The target is an adhesin from Gammaproteobacteria, and the sequence shown may be just one of its domains.

Target sequence: MPPDYRGQVSYKDGVEVPHGTKGSVRPDFCNGTTCSIEVKNYDIGKYADNLINNISKQAIERQKHLPNGMQQQVRIDVRGQHLSALQEFKIIRGIVQKSNGIIKREHIRFITK

The starting binder, a 66-residue protein with three helices: SRARLDRLRRQFARYQRQFDRQEERYGRLFGPGSEEFRKGFDEFDEENGFEEFSREFERLEREARQ

Co-folded model of the target and the binder:
């Protein structure tokens, strides 16, 4: 992560709140402009639809509580898996579409190393 | 054949460019998080046949591996 990211800051109604605050959200890492979400290494070939739906639903809910203009990035762990260019695009497309554009294509990263 | 796979790869590149343009356009028009953003993509998908393209492309890639 870039050095200006802070781990596990909680947000509610657009402001930083104490950890454990009811109704708050806690992205894995945030800086002043972007929150990054770490996604576990699941078998993408079998569970792509579930992955897309879960990422998108959570992003929509998180955006309600993040500061206005805060962007969301997702880092999807696929180490040890093979993804074709079409599979990759289908997942990207699904996330962008089902998150209602909250997660942009440029903010979807597949972690292969 | 090589020619058929090359044609599908060019069509895939077109789908990717169209997707990027629609993401930018609908992001400007509706802002992130709006249902109108999703609805715009749903209409675009129905008009462009991506699911049918996707099936054909996957089938041809499997054949090329064998």
């Amino acid at each position: 992560m870039p050095p200006d990211y802070r781990g596990q800051v909680s947000y509610k109604d657009g402001v930083e709140v104490p950890h454990g605050t009811k109704g708050s959200v806690r992205p894995d890492f945030c800086n002043g402009t972007t929150c990054s979400i770490e996604v576990k290494n699941y078998d993408i070939g079998k569970y792509a639809d579930n992955l897309i739906n879960n990422i998108s639903k959570q992003a929509i809910e998180r955006q309600k509580h993040l500061p206005n203009g805060m962007q969301q990035q997702v880092r999807i762990d696929v180490r040890g898996q093979h993804l074709s260019a079409l599979q990759e695009f289908k997942i990207i497309r699904g996330i962008v579409q089902k998150s209602n554009g909250i997660i942009k294509r440029e903010h979807i990263r597949f972690i292969t190393k | 054949s090589r020619a058929r796979l090359d044609r599908l790869r060019r069509q895939f590149a077109r789908y990717q460019r169209q997707f990027d343009r629609q993401e930018e356009r609908y992001g400007r028009l509706f802002g992130p998080g709006s249902e109108e953003f999703r609805k715009g993509f749903d209409e675009f998908d129905e008009e462009n046949g991506f699911e049918e393209f996707s099936r054909e492309f996957e089938r041809l890639e499997r054949e090329a591996r064998q």

The site is a helical stretch of the target bearing Ala85, Leu86, Phe89, Lys90, Arg93, Val96 and Gln97, followed by a loop that includes Asn100, Gly101, Lys104, Arg105 and Glu106. Below, residues numbered 85 or higher are the target's, and lower numbers are the binder's unless stated. Every structure and binding effect here is computed, and none is measured. Each variant is compared with the parent, the best design up to that point.

What happens when the starting design takes Q16M, E23D and R38E? Predicted binding is much weaker. In the parent, Gln16 and Glu23 on helix 1 hydrogen-bond to Arg105, and Arg38 on helix 2 to Asn100. The variant has no reliable docked structure. Disturbing three polar contacts at once may be too much, but no single substitution can be blamed.

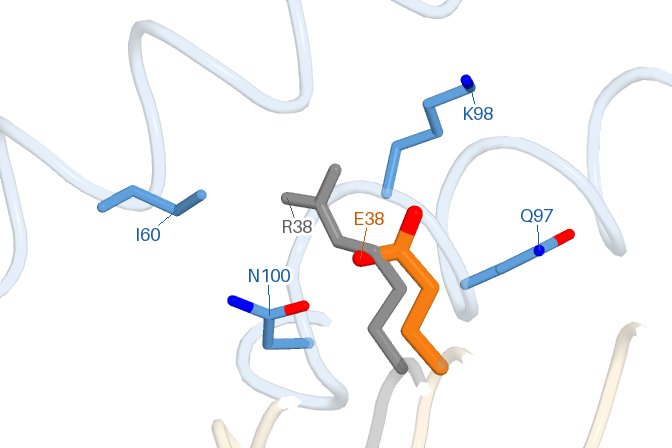
R38E near target Ile60, Gln97, Lys98 and Asn100, with the old side chain gray, the new one orange and target residues blue. Throughout, dashed lines are the polar contacts of just the one model drawn; the text follows the consensus of the predictions, so the two can differ.

How do E23Q and D42E fare? They are expected to enhance affinity, and this variant becomes the parent. Gln23 keeps the contacts with Val96 and the Arg105 backbone, while adding packing on Lys104 and a hydrogen bond to Glu106. A neutral amide can donate hydrogen bonds and plausibly suits that acidic neighbor better than a carboxylate. Glu42 makes no lasting contact, so Gln23 is the likelier contributor.

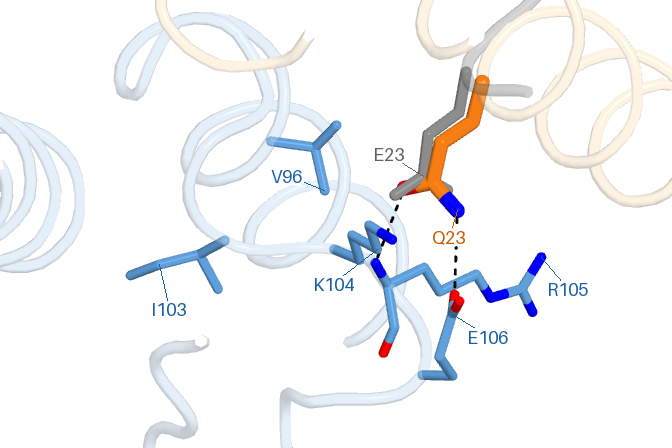
E23Q beside target Val96, Lys104, Arg105 and Glu106.

What about G33S, D45E and F50A? The combination is predicted to be severely damaging, and its placement is uncertain. Loop residue Gly33 had bonded backbone to backbone with Asn100, Asp45 on helix 2 had paired with Arg93, and Phe50 on helix 3 had covered Phe89, Lys90 and Arg93. Alanine cannot fill that space, though the other changes may matter too.

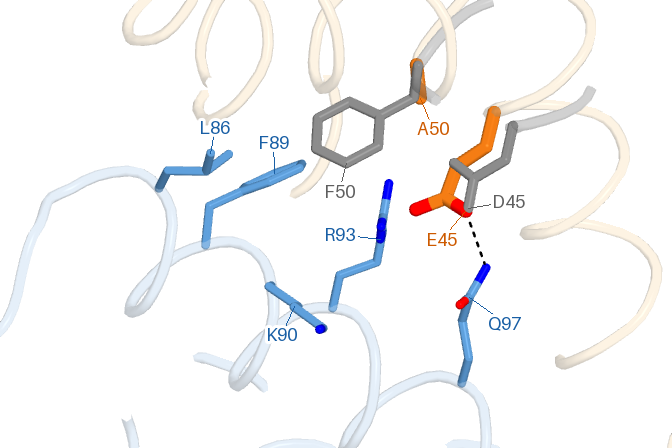
D45E and F50A with target Phe89, Lys90, Arg93 and Gln97.

Where do F12A and F53Y rank? Far lower, with no dependable binding geometry. Phe12 on helix 1 lay against Ala85, Leu86 and Phe89, whereas Phe53 on helix 3 had no stable target contact. Removing a ring from that nonpolar patch is the more direct explanation, although position 53 could affect the fold.

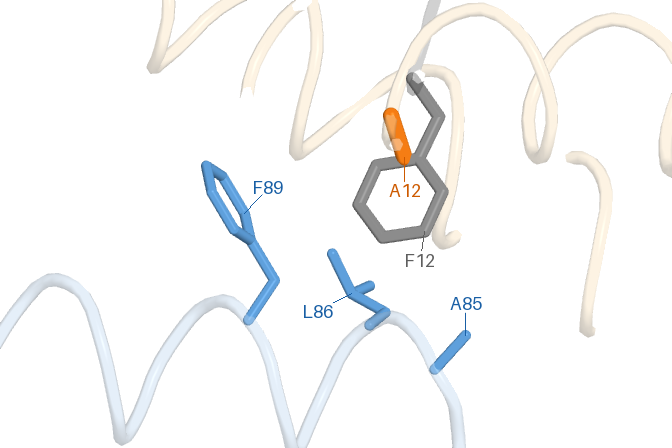
F12A opposite target Ala85, Leu86 and Phe89.

What follows from D45W, F53Y and E58W? Predicted binding is weaker. Trp45 rests on Phe89 and Arg93, and Trp58 on helix 3 touches Leu86, but the salt bridges to Arg93 and Lys90 are gone, as is the Gln16 hydrogen bond to Arg105. Tyr53 stays out of contact. Extra packing apparently fails to repay the lost polar pairs.

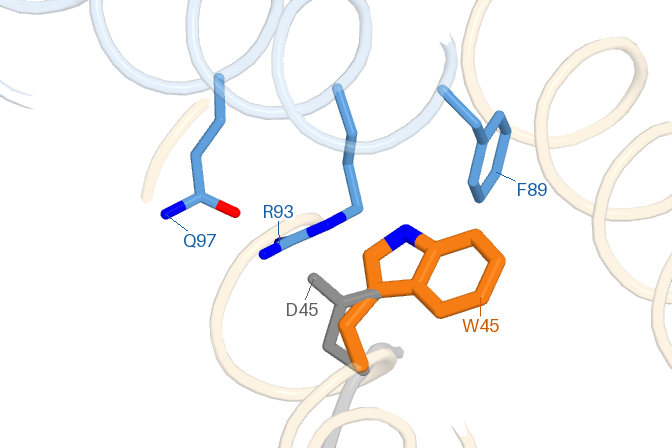
D45W with target Phe89, Arg93 and Gln97.

How does the binder respond to F12M and F19Q? They are expected to reduce affinity sharply, and no convincing complex emerges. Phe19 on helix 1 had spanned Phe89, Arg93, Val96 and Arg105. Polar glutamine is probably a poor match for that surface, and flexible methionine may not reproduce the packing of Phe12.

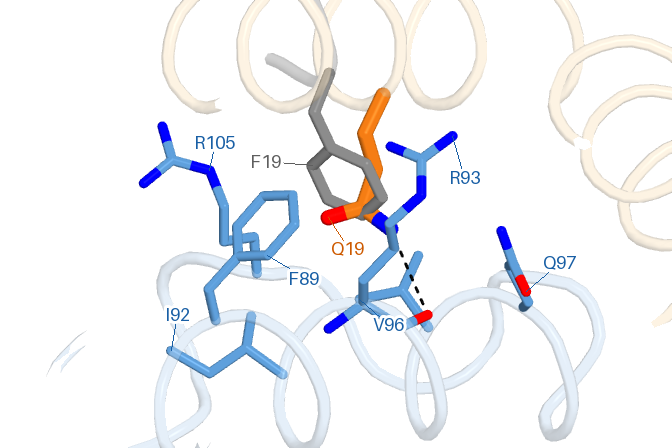
F19Q among target Phe89, Arg93, Val96 and Arg105.

What is the effect of S34V, R38E and E58D? The variant ranks far lower and cannot be docked with confidence. Loop residue Ser34 only grazed Asn100, while Arg38 bonded to it and lay against Gln97. The charge at 38 is reversed again, and the shorter Asp58 may struggle to reach Lys90. Either could contribute.

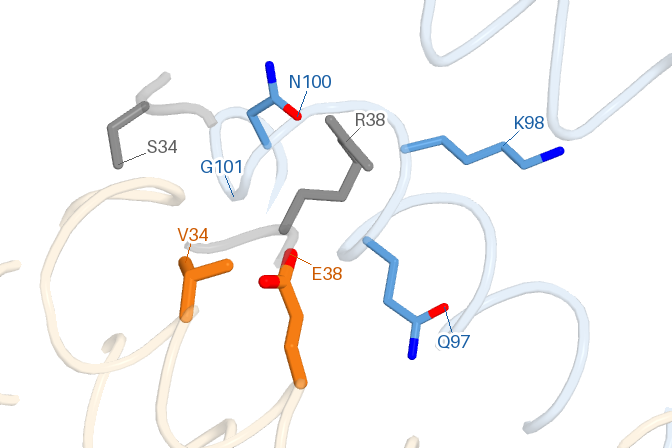
R38E and S34V near target Gln97, Lys98 and Asn100, with the variant laid onto the earlier design's pose.

Do S34D and F50H help or hurt? They are expected to hurt. His50 hydrogen-bonds to Arg93 but leaves Phe89 and Lys90, and both Ser54 and Glu58 lose their bonds to Lys90. Asp34 remains peripheral. The smaller, more polar ring seems to hold helix 3 against the target less well.

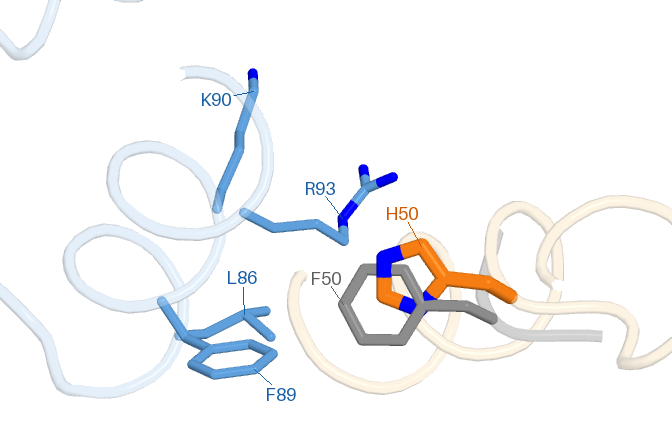
F50H with target Leu86, Phe89, Lys90 and Arg93.

What do Q23K and F57V do? Predicted binding becomes much weaker, with no trustworthy arrangement of the chains. Lysine brings a positive charge to a position flanked by Lys104 and Arg105, and valine shortens the helix 3 side chain that met Leu86. Both repulsion and lost packing are plausible.

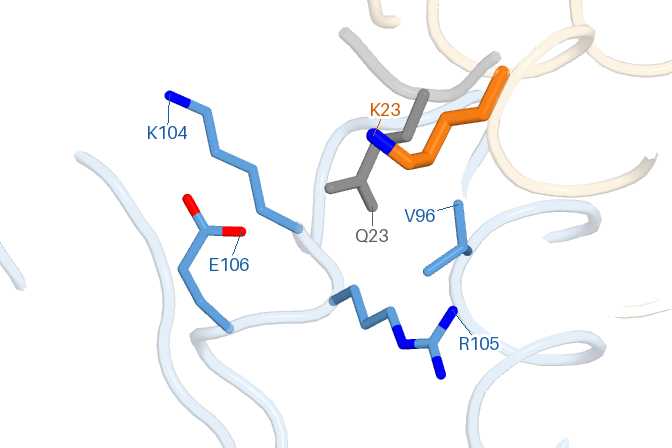
Q23K beside target Val96, Lys104, Arg105 and Glu106.

How do S34Y and F53V compare with the parent? They rank lower. Tyr34 brushes Asn100 as serine did, and position 53 still has no steady partner, so direct contacts do not explain the result. Elsewhere Ser54 loses its bond to Lys90 and Arg38 shifts from Gln97 to the Lys98 backbone, suggesting an indirect effect.

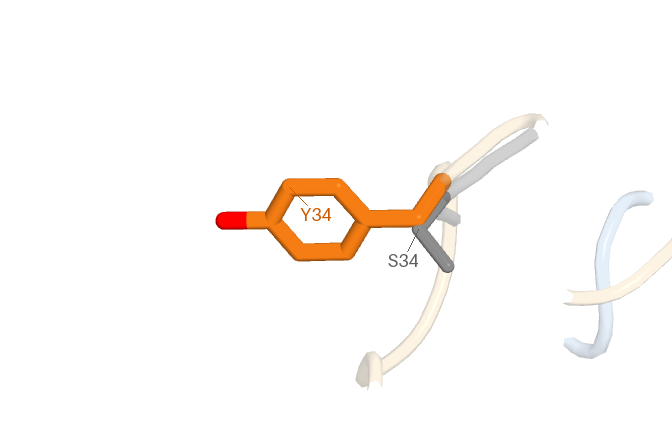
S34Y, with no target residue close enough to be drawn.

What comes of F19D and F50D? The pair is predicted to be highly damaging, leaving the binding mode unresolved. Both rings had packed on Phe89 and Arg93. Although the site is rich in positive charge, short carboxylates presumably cannot replace broad nonpolar contact, and they are costly to bury.

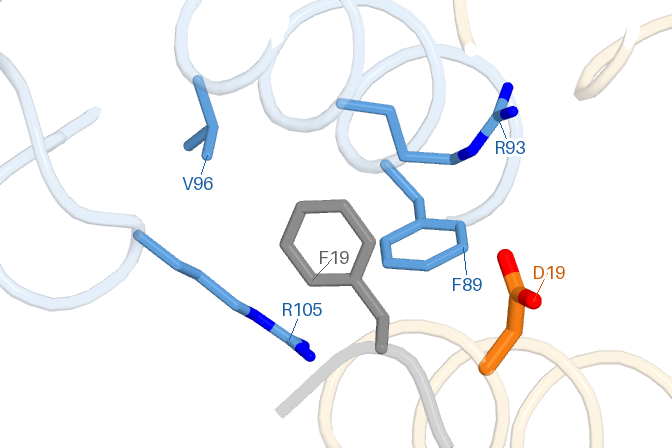
F19D near target Phe89, Arg93, Val96 and Arg105, with the variant laid onto the earlier design's pose.

What about Q16L with E58Q? This is expected to reduce affinity. Leu16 still touches Phe89 but makes no hydrogen bond to Arg105. Neutral Gln58 gives up the Lys90 salt bridge and only skims Leu86. Two basic target residues each lose a partner, which probably accounts for the drop.

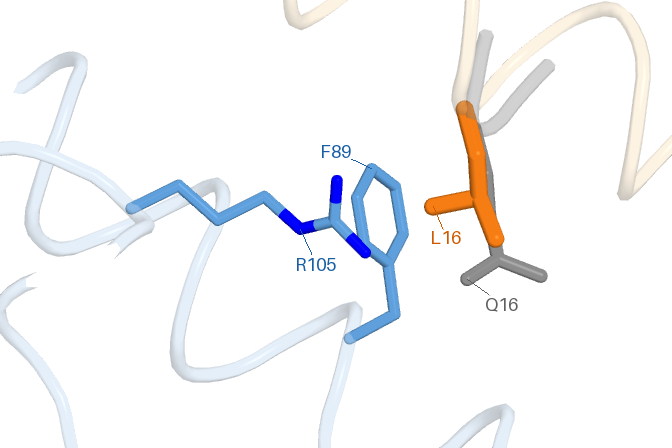
Q16L with target Phe89 and Arg105.

How do F37R and F41Y turn out? The variant ranks far lower and has no reliable placement. On helix 2, Phe37 had nestled against Val96, Asn100 and Gly101, with Phe41 against Gln97. A charged, flexible arginine seems ill suited to the first spot, though the added hydroxyl at 41 may also interfere.

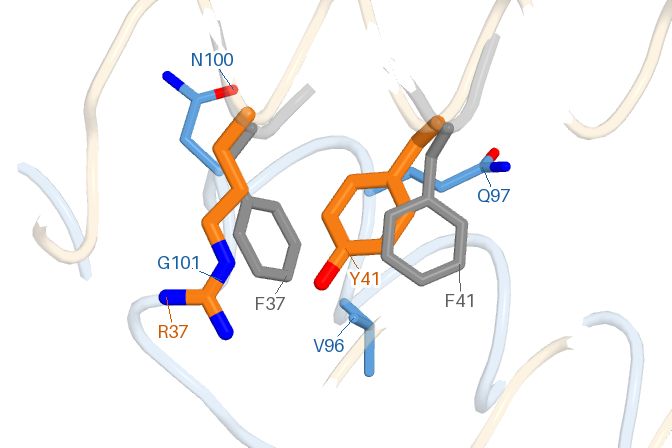
F37R and F41Y with target Val96, Gln97, Asn100 and Gly101.

What happens with Q16Y and F37M? They are expected to hurt badly, and the modelled complex is unreliable. Tyrosine may be too bulky where Gln16 fitted between Phe89 and Arg105. Methionine keeps position 37 nonpolar but lacks the flat ring that met the start of the target's loop. Their effects cannot be separated.

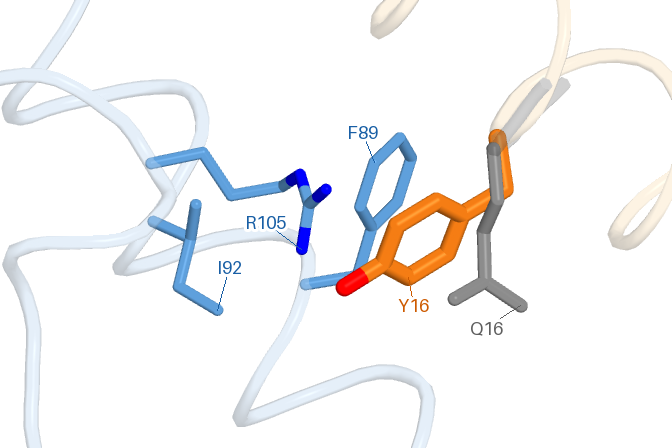
Q16Y with target Phe89, Ile92 and Arg105.

Where do D20E, Q23N and E58V leave the design? Predicted binding is far weaker, with no well-defined docking. Asp20 on helix 1 had formed a salt bridge with Arg105, and Gln23 had reached Arg105 and Glu106. Changing their lengths may misalign these bonds, while valine at 58 cannot pair with Lys90.

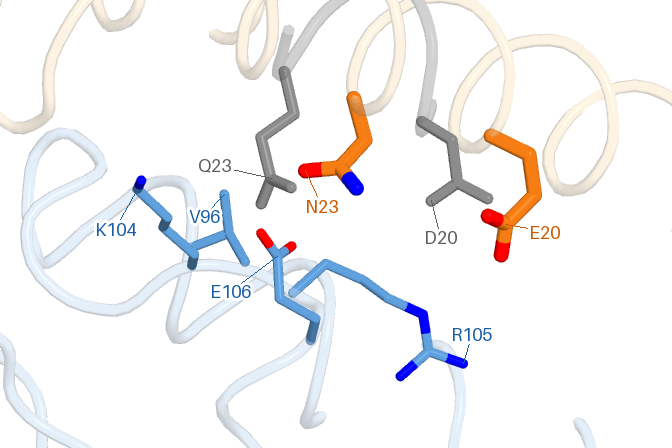
Q23N and D20E near target Lys104, Arg105 and Glu106.

What do E35P and R38G bring? They are predicted to be advantageous and are carried into the new parent. Gly38 hydrogen-bonds to Asn100 through its backbone, so the arginine side chain is dispensable here. Pro35 lightly touches Asn100 and may steady the start of helix 2, where proline often fits. Phe50 gains contact with Leu86. The earlier R38E results may therefore reflect the added acid or the accompanying substitutions.

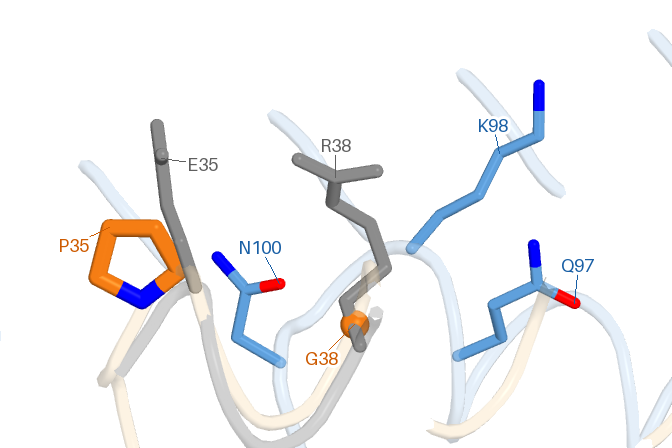
R38G and E35P near target Gln97, Lys98 and Asn100.

How does this parent take Q16M and F50R? The variant ranks far lower. Met16 packs on Phe89 and Arg105 without the hydrogen bond. Arg50 leaves Leu86 and Lys90 and sits close to Arg93, where the like charges probably repel. Phe12 also loses Ala85 and Leu86, so the disruption extends beyond the substituted positions.

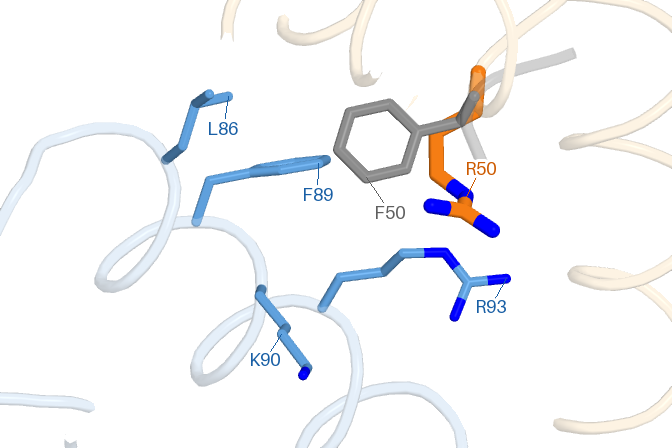
F50R with target Leu86, Phe89, Lys90 and Arg93.

What is the result of P32A, F41M and F57L? Predicted binding is stronger, making this the parent. Leu57 keeps the Leu86 contact, while loop residue Ala32 and Met41 touch Ile102 and Gln97 more lightly than their predecessors. Tyr15 gains Phe89 and Asp45 regains a hydrogen bond to Gln97, but helix 3 loses several contacts. These mixed changes do not clearly explain the gain.

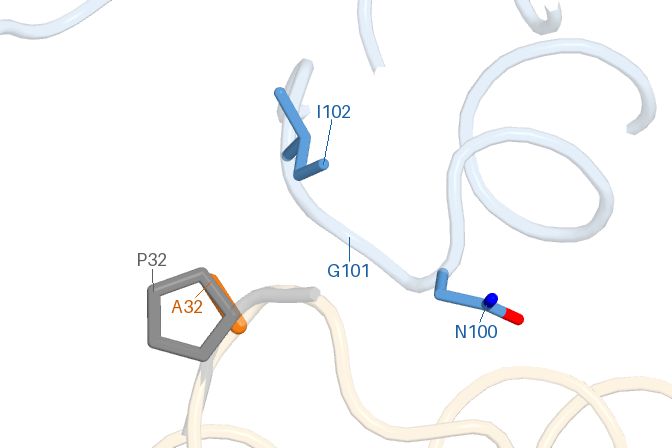
P32A near target Asn100, Gly101 and Ile102.

How do D20W, A32T and P35I fare? They are expected to reduce affinity. Trp20 spreads over Phe89, Ile92, Val96 and Arg105, but the salt bridge to Arg105 disappears, along with the Gln16 hydrogen bond and the Phe19 contact with Val96. Thr32 meets Gly101, and Ile35 stays marginal. Again, bulk seems a poor trade for a charge pair.

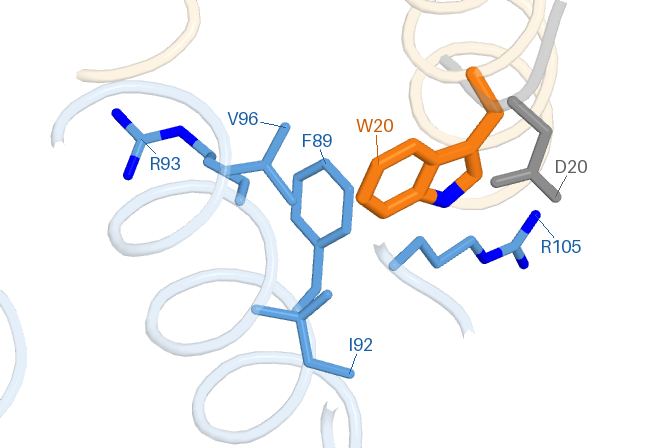
D20W among target Phe89, Ile92, Val96 and Arg105.

The best design carries E23Q, P32A, E35P, R38G, F41M, D42E and F57L. It ranks far higher than the start, and its interface is predicted with confidence.

Its sequence: SRARLDRLRRQFARYQRQFDRQQERYGRLFGAGSPEFGKGMEEFDEENGFEEFSRELERLEREARQ

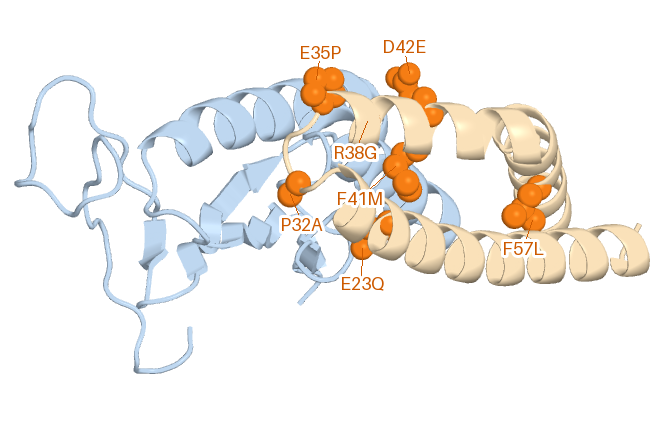
The final complex, with the target pale blue, the binder pale orange and side chains that differ from the start as orange spheres.

The predictions favor nonpolar packing bordered by well-placed polar partners, though every variant changed several positions together. Phenylalanines at binder positions 12, 19, 37 and 50 cover the target from Ala85 to Gly101, with Tyr15 adding to the Phe89 contact and leucine sufficing at 57 against Leu86. Asp20, Asp45 and Glu58 pair with Arg105, Arg93 and Lys90, respectively. Glutamine suits position 16, bonding to Arg105, and position 23, bonding to the Arg105 backbone and Glu106. Near Asn100, the models favor a backbone hydrogen bond from Gly33, and Gly38 together with Pro35.

They disfavor replacing the four central rings, exchanging salt bridges or the Gln16 hydrogen bond for hydrophobic bulk, and placing positive charge beside the target's Arg93 or Arg105.